User: The target is the S4 RNA-binding domain of Rhizobium meliloti tyrosine--tRNA ligase: LGLLTLLVRAGLAASNGEARRHVQGGAVRINDDQVSDERRVIGSGDVTGDGVIKLSLGKKKHLLVRPV

The starting nanobody is: DVQLVESGGGLVQPGGSLRLSCAASGFTSSINAMGWFRQAPGKEREFIGAIFTNDGLTYYAVSEKGRFTISRDNSKNTLYLQMNSLRPEDTAVYYCAASIRRFIILQNPSEYNYWGQGTLVTVSS

The two are predicted to dock like this:
């Protein structure tokens, strides 16, 4: 699942263009690590020991994501 | 198809406790996650927490502050929400939801394929 698609599906962006701007602006983190590559693909390799992936926009918006 | 039916709602005094149930029936083996949401009058539907069916792990919205517990009885296909230390702001319609998605955003209601009708919880003296 692509990062931009995930951001739109999560409701953190209204469009792929808005999602791209968030990524390029440095506001997006996966498991607390900033992601600058808009082409990032999110999958089972990103799952932490807690069984989830943490998606963040800025300091206050955090979502839990799980590939199954 | 999957059907979900909530029960256990009602009137409770502040500081009280209530346990909600959600009975799942139908093709429940396809369910990958189950969750609880609530909607207070004039507000958007709010994520409470979820449980994964494959390993039983649970996750809670930060706003719960440890007052709510989600559990599941696999033998009865029933999801529970134990609510303690209830406050008037917990007054809402509580919804059970289930997702068959292979990639799930837990807090997003559109990620859940099946919904119950809701059960009303009123916290008032």
């Amino acid at each position: 699942l692509g990062l931009l698609t995930l951001l739109v599906r999560a409701g953190l962006a209204a469009s792929n263009g808005e999602a791209r701007r968030h990524v390029q602006g440095g506001a997006v983190r996966i498991n607390d690590d900033q992601v600058s590559d808009e082409r990032r693909v999110i999958g089972s390799g990103d799952v932490t020991g807690d069984g989830v992936i943490k998606l963040s926009l800025g300091k206050k918006k955090h979502l839990l994501v799980r590939p199954v | 198809d999957v059907q979900l039916v909530e029960s256990g709602g009602g009137l409770v005094q502040p500081g009280g406790s209530l346990r909600l149930s959600c009975a799942a029936s139908g093709f429940t083996s396809s369910i990958n996650a189950m969750g609880w949401f609530r909607q207070a009058p004039g507000k958007e539907r709010e994520f409470i927490g979820a449980i994964f069916t494959n390993d039983g792990l649970t996750y809670y919205a930060v706003s719960e502050k440890g007052r709510f517990t989600i559990s599941r009885d696999n033998s009865k296909n029933t999801l529970y929400l134990q609510m303690n230390s209830l406050r008037p702001e917990d007054t809402a319609v509580y919804y059970c939801a289930a997702s068959i998605r292979r990639f799930i955003i837990l807090q997003n209601p559109s990620e859940y394929n099946y919904w119950g009708q809701g059960t009303l919880v009123t916290v008032s003296s």

Where do they meet?

Reply: All structures and binding effects here are computed, not measured. Numbering is sequential along each chain. The binder's CDR3 pairs backbone to backbone with target Leu64, Arg66 and Val68, along a strand and its tail, and rests against the helix carrying target Leu6, Arg9 and Ala10. CDR2 gathers around target Arg66.

User: Is binding up, down or flat after binder Arg101 to Asp and Ile104 to Glu?

Reply: Down, by prediction. Arg101 sits near the like charge of target Arg9, so an acid looks suitable, while Ile104 bonds to the backbone of target Arg66. The mutant has no reliable modelled position, so contacts cannot explain the loss.

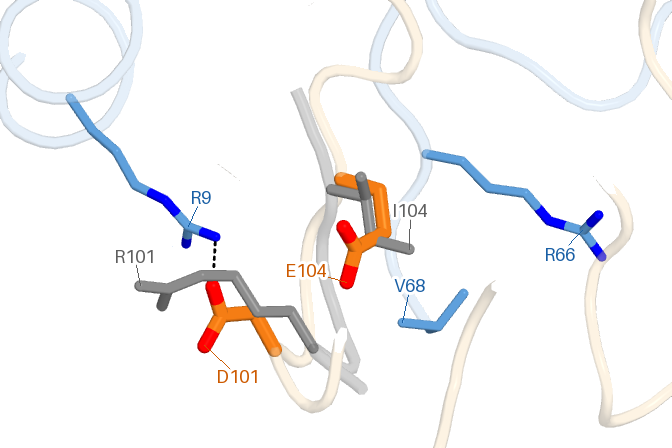
Arg101 to Asp and Ile104 to Glu, with old side chains gray, new ones orange, and target Arg9, Arg66 and Val68 blue. Throughout, dashed lines are the polar contacts of just the one model drawn; the text follows the consensus of the predictions, so the two can differ.

User: Does Ile104 to Val with Gln107 to Asn lose or gain affinity?

Reply: Neither is predicted, so the starting design stays. Both shorter residues keep their hydrogen bonds to the target backbone, which may explain the tolerance, although two CDR2 contacts disappear.

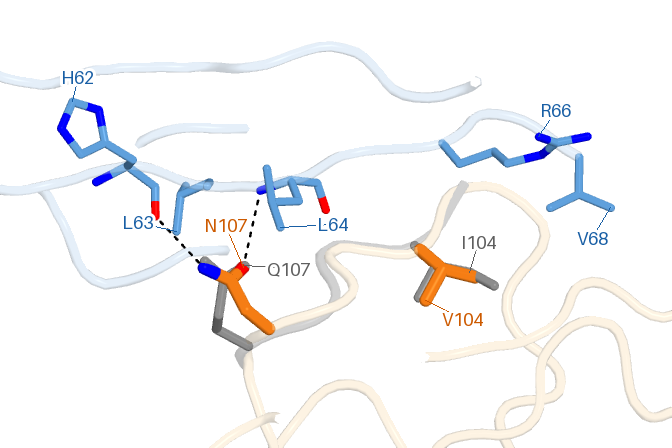
Ile104 to Val and Gln107 to Asn beside target His62, Leu64 and Arg66.

User: Should Leu106 to Ile with Asn108 to Val go into affinity maturation?

Reply: Yes; predicted binding rises greatly, and both carry forward. Ile106 keeps leucine's backbone bond and packing with target Leu64. Position 108 trades a hydrogen bond to the backbone of target Arg9 for packing against Ala10, and binder Tyr59 gains a bond to target Arg66. A nonpolar side chain may suit that helix surface, but neither substitution is tested alone.

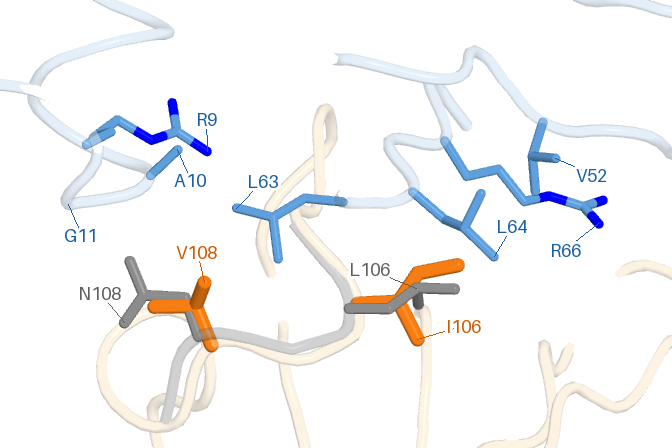
Leu106 to Ile and Asn108 to Val beside target Arg9, Ala10 and Leu64.

User: Up, down or flat after Asn54 to Asp and Ile104 to Val?

Reply: Far down in the prediction, against the best design so far. Asp54 turns a hydrogen bond with target Arg66 into a salt bridge, and Val104 keeps the backbone pairing. However, binder Tyr59 loses its bond to that arginine and binder Phe52 leaves target Val68, perhaps outweighing the new bridge.

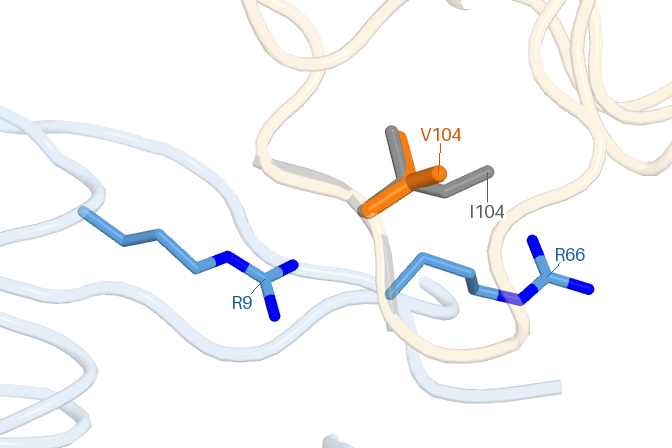
Ile104 to Val with target Arg9 and Arg66.

User: Does Phe103 to Ile lose or gain affinity?

Reply: It gains predicted affinity and is kept. Phenylalanine touches target Leu1, Ile42, Val65 and Pro67; of these, isoleucine retains Leu1 and Pro67. Binder Ile106 now also reaches target Arg66, so the smaller side chain may let the loop settle better.

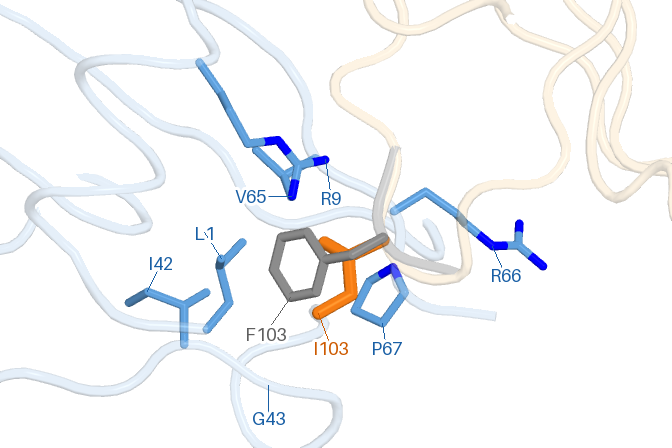
Phe103 to Ile among target Leu1, Ile42, Val65 and Pro67.

User: Should Ile103 to Phe with Gln107 to Thr go forward?

Reply: No; it is expected to undermine binding severely. Phenylalanine undoes the previous gain. Gln107 lies against target Leu63 and Leu64 and bonds to the latter's backbone, whereas threonine only grazes them, possibly adding to the cost.

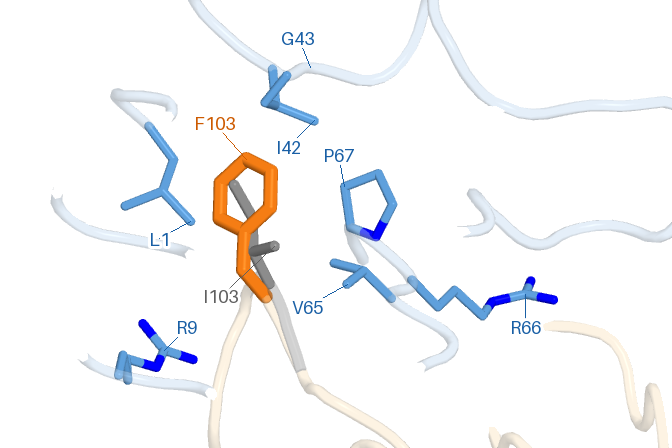
Ile103 to Phe near target Leu1 and Pro67.

User: Which way does binding move after Asp55 to Gly?

Reply: Down, as modelled. Asp55 forms a salt bridge with target Arg66, while glycine makes no lasting contact. Losing that charge pair is the likely cause.

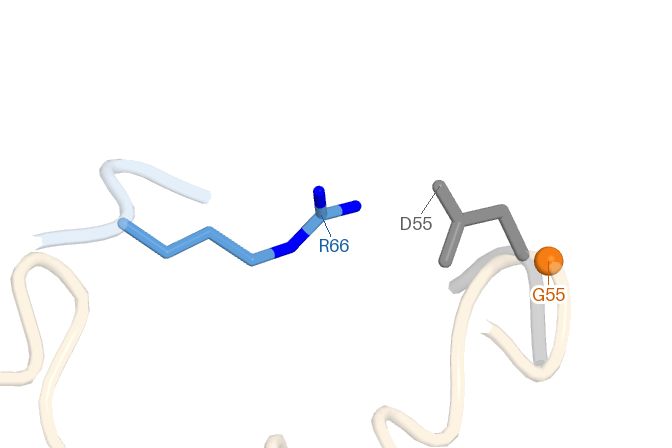
Asp55 to Gly beside target Arg66.

User: Is affinity lost or gained with Ile103 to Phe and Ile104 to Val?

Reply: Much is lost, by prediction. Phe103 regains target Ile42 and Val65, and Val104 keeps its backbone bond, but binder Phe52 and Ile106 lose packing on target Val68 and Arg66, respectively. Extra contacts at one position need not improve the whole interface.

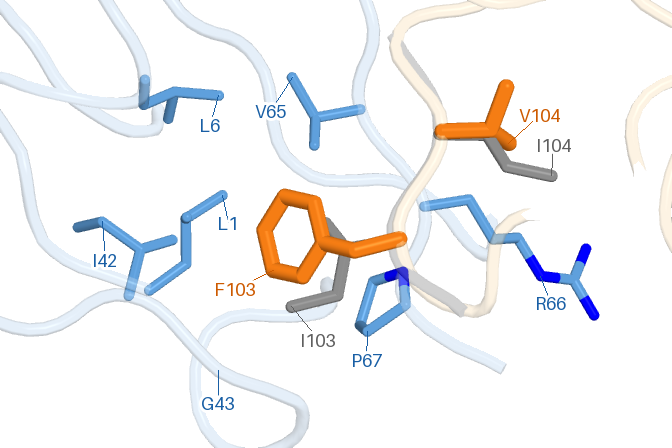
Ile103 to Phe and Ile104 to Val near target Ile42, Val65 and Arg66.

User: Do Asp55 to Ser and Arg102 to Tyr belong in affinity maturation?

Reply: No; computed binding is far weaker. Serine cannot form the salt bridge to target Arg66, and Arg102 normally pairs with the backbone of target Val68. The mutant's placement is too uncertain to show what tyrosine does.

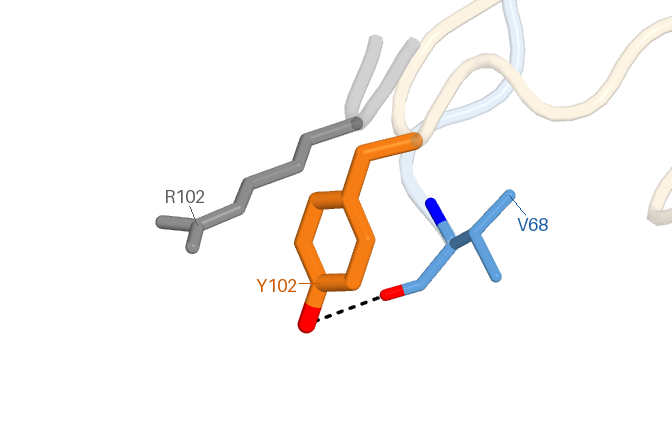
Arg102 to Tyr beside target Val68.

User: Up, down or flat after Asn54 to Tyr and Ile105 to Asp?

Reply: Sharply down in the prediction, with the binder docking differently. Ile105 nestles among target Leu6, Arg9, Ala10 and Leu63; aspartate instead pairs with target Lys61. Tyr54 loses the bond to target Arg66 and just brushes Arg9. A charge probably suits the largely nonpolar patch poorly, though either substitution could contribute.

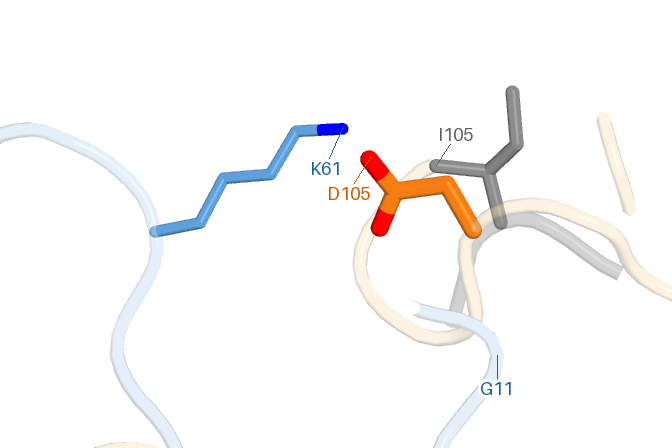
Ile105 to Asp near target Gly11 and Lys61, with the old binder laid onto the new pose.

User: Does Phe52 to Tyr with Ile104 to Gln lose or gain affinity?

Reply: It loses predicted affinity. The ring at 52 stays on target Arg66 but swaps Val68 for the target's Val52. Gln104 keeps its backbone bond, yet binder Ile106 loses its pairing and packing on the target strand, a plausible source of the loss.

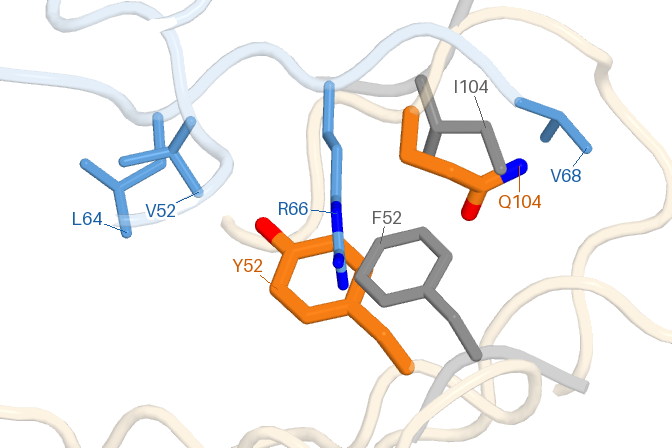
Phe52 to Tyr and Ile104 to Gln near target Val52, Leu64, Arg66 and Val68.

User: Should Ile106 to Phe with Gln107 to Tyr go forward?

Reply: No; a large drop in binding is predicted. Both original residues lie against the target strand at Leu64. Two rings might crowd it, but there is no dependable structure to confirm this.

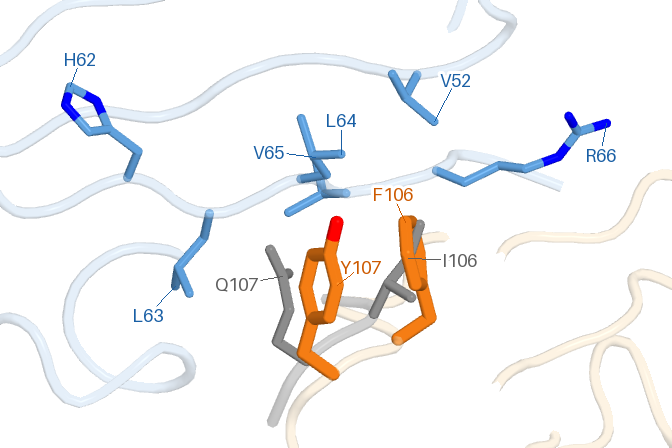
Ile106 to Phe and Gln107 to Tyr beside target Leu63, Leu64 and Arg66.

User: Up, down or flat after Leu57 to Lys and Gln107 to Gly?

Reply: Up, by prediction, and both join the best design so far. Leu57 only skims target Asp50, whereas lysine packs against it, bonds to its backbone and forms a salt bridge. Gly107 gives up glutamine's contacts. The charge pair is an appealing explanation, but glycine's flexibility could also help.

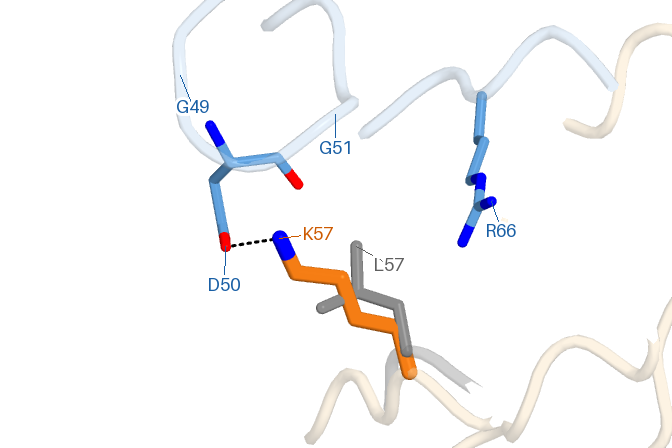
Leu57 to Lys near target Asp50 and Arg66.

User: Is affinity lost or gained with Lys57 to Ser and Val108 to Leu?

Reply: Lost, as modelled. Ser57 leaves target Asp50 and bonds to Arg66, while binder Tyr59 loses its bonds to both. Position 108 shifts from target Leu63 to Ala10. The disrupted CDR2 network may be responsible.

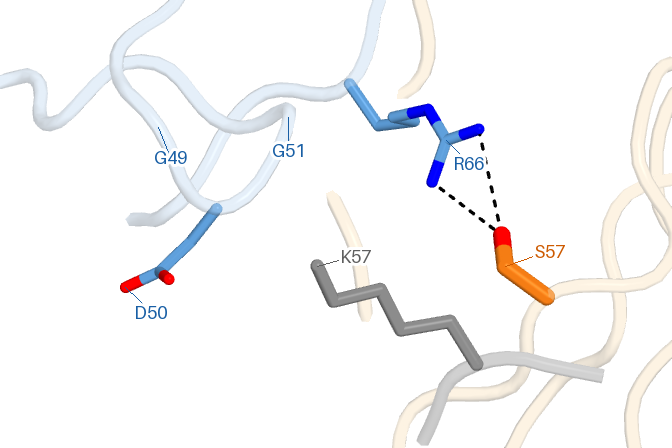
Lys57 to Ser near target Asp50 and Arg66.

User: Should Tyr59 to His with Ile106 to Met enter affinity maturation?

Reply: No; it is expected to weaken binding. His59 still bonds to target Arg66 but no longer to the backbone of Asp50, perhaps for lack of reach. Met106 holds on to target Leu64, but neither new residue packs against that arginine.

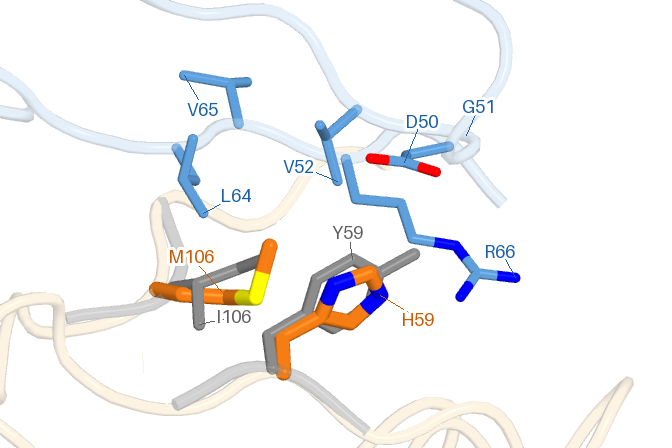
Tyr59 to His and Ile106 to Met near target Asp50, Leu64 and Arg66.

User: Which way does binding move after Ile104 to Glu and Ile106 to Met?

Reply: Far down, by prediction. Both backbone bonds survive, but position 106 loses target Arg66, binder Ile105 loses target Leu63, and binder Lys57 loses its salt bridge. Side chains seem to matter even where the backbone does the pairing.

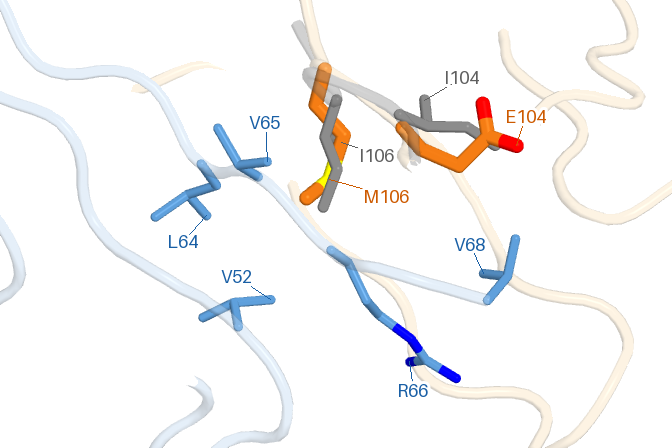
Ile104 to Glu and Ile106 to Met along target Leu64, Arg66 and Val68.

User: Does Ala33 to Met with Ile100 to Thr lose or gain affinity?

Reply: It loses heavily in the prediction. Neither position steadily touches the target before or after, so direct contacts offer no explanation. Binder Lys57 loses its salt bridge and Tyr59 some packing, suggesting altered support for the loops.

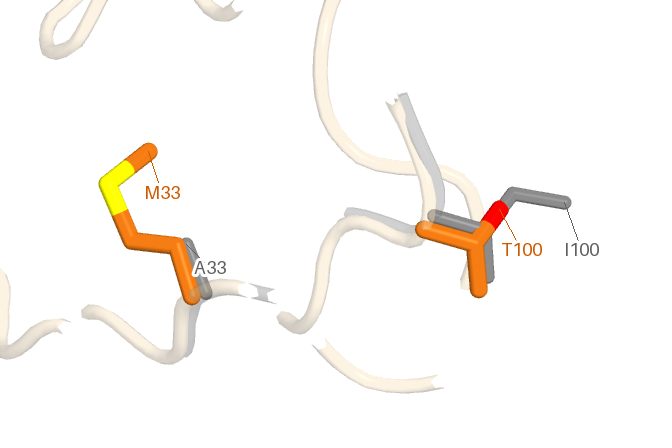
Ala33 to Met and Ile100 to Thr, with no target residue close enough to draw.

User: Should Asn54 to Pro go forward?

Reply: No; modelled binding weakens. Proline touches target Val68 but lacks the amide that bonds to target Arg66. Binder Lys57 also loses its salt bridge, perhaps because proline constrains CDR2.

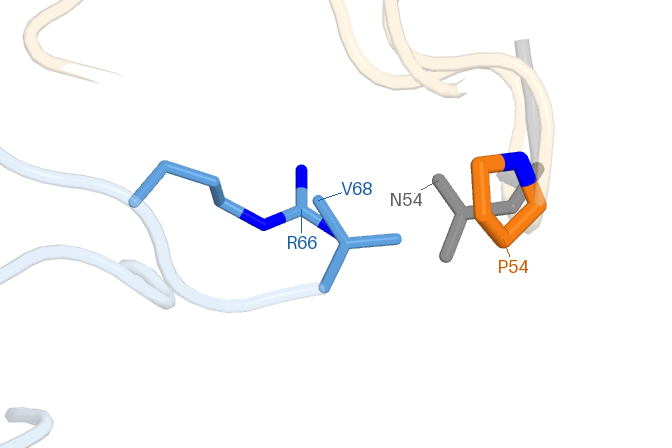
Asn54 to Pro beside target Arg66 and Val68.

User: Which design ranks best overall?

Reply: The one carrying Lys57, Ile103, Ile106, Gly107 and Val108, which is predicted to bind far better than the start: DVQLVESGGGLVQPGGSLRLSCAASGFTSSINAMGWFRQAPGKEREFIGAIFTNDGKTYYAVSEKGRFTISRDNSKNTLYLQMNSLRPEDTAVYYCAASIRRIIIIGVPSEYNYWGQGTLVTVSS

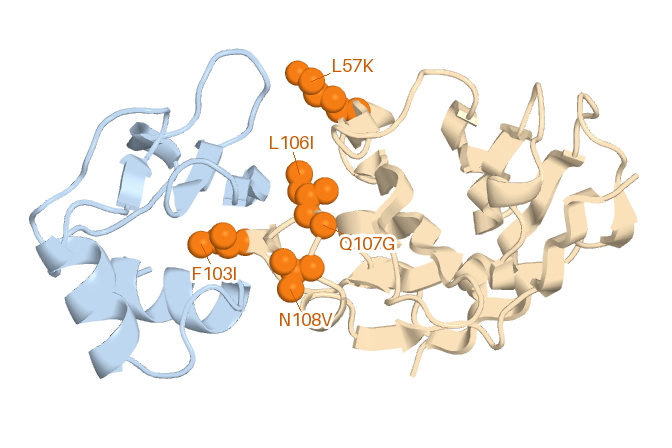
The final complex, with the target pale blue, the binder pale orange and side chains that differ from the start as orange spheres.

User: What does this target want from a binder?

Reply: The predictions favor a CDR3 whose backbone at 102, 104 and 106 pairs with target Val68, Arg66 and Leu64. Its preferred side chains are branched and nonpolar: isoleucines from 103 to 106 and valine at 108, with Ile105 between the target's helix and strand. Position 107 can do without a side chain, at least alongside Lys57.

In CDR2, they favor Phe52, Asn54, Asp55 and Tyr59 surrounding target Arg66 with rings, hydrogen bonds and a negative charge, plus lysine at 57 facing target Asp50.

They disfavor phenylalanine at 103, glycine at 55 and proline at 54. On the weaker evidence of paired substitutions, they also disfavor acids at 104 or 105, methionine at 106, rings at 106 and 107, and disturbing Ala33 and Ile100.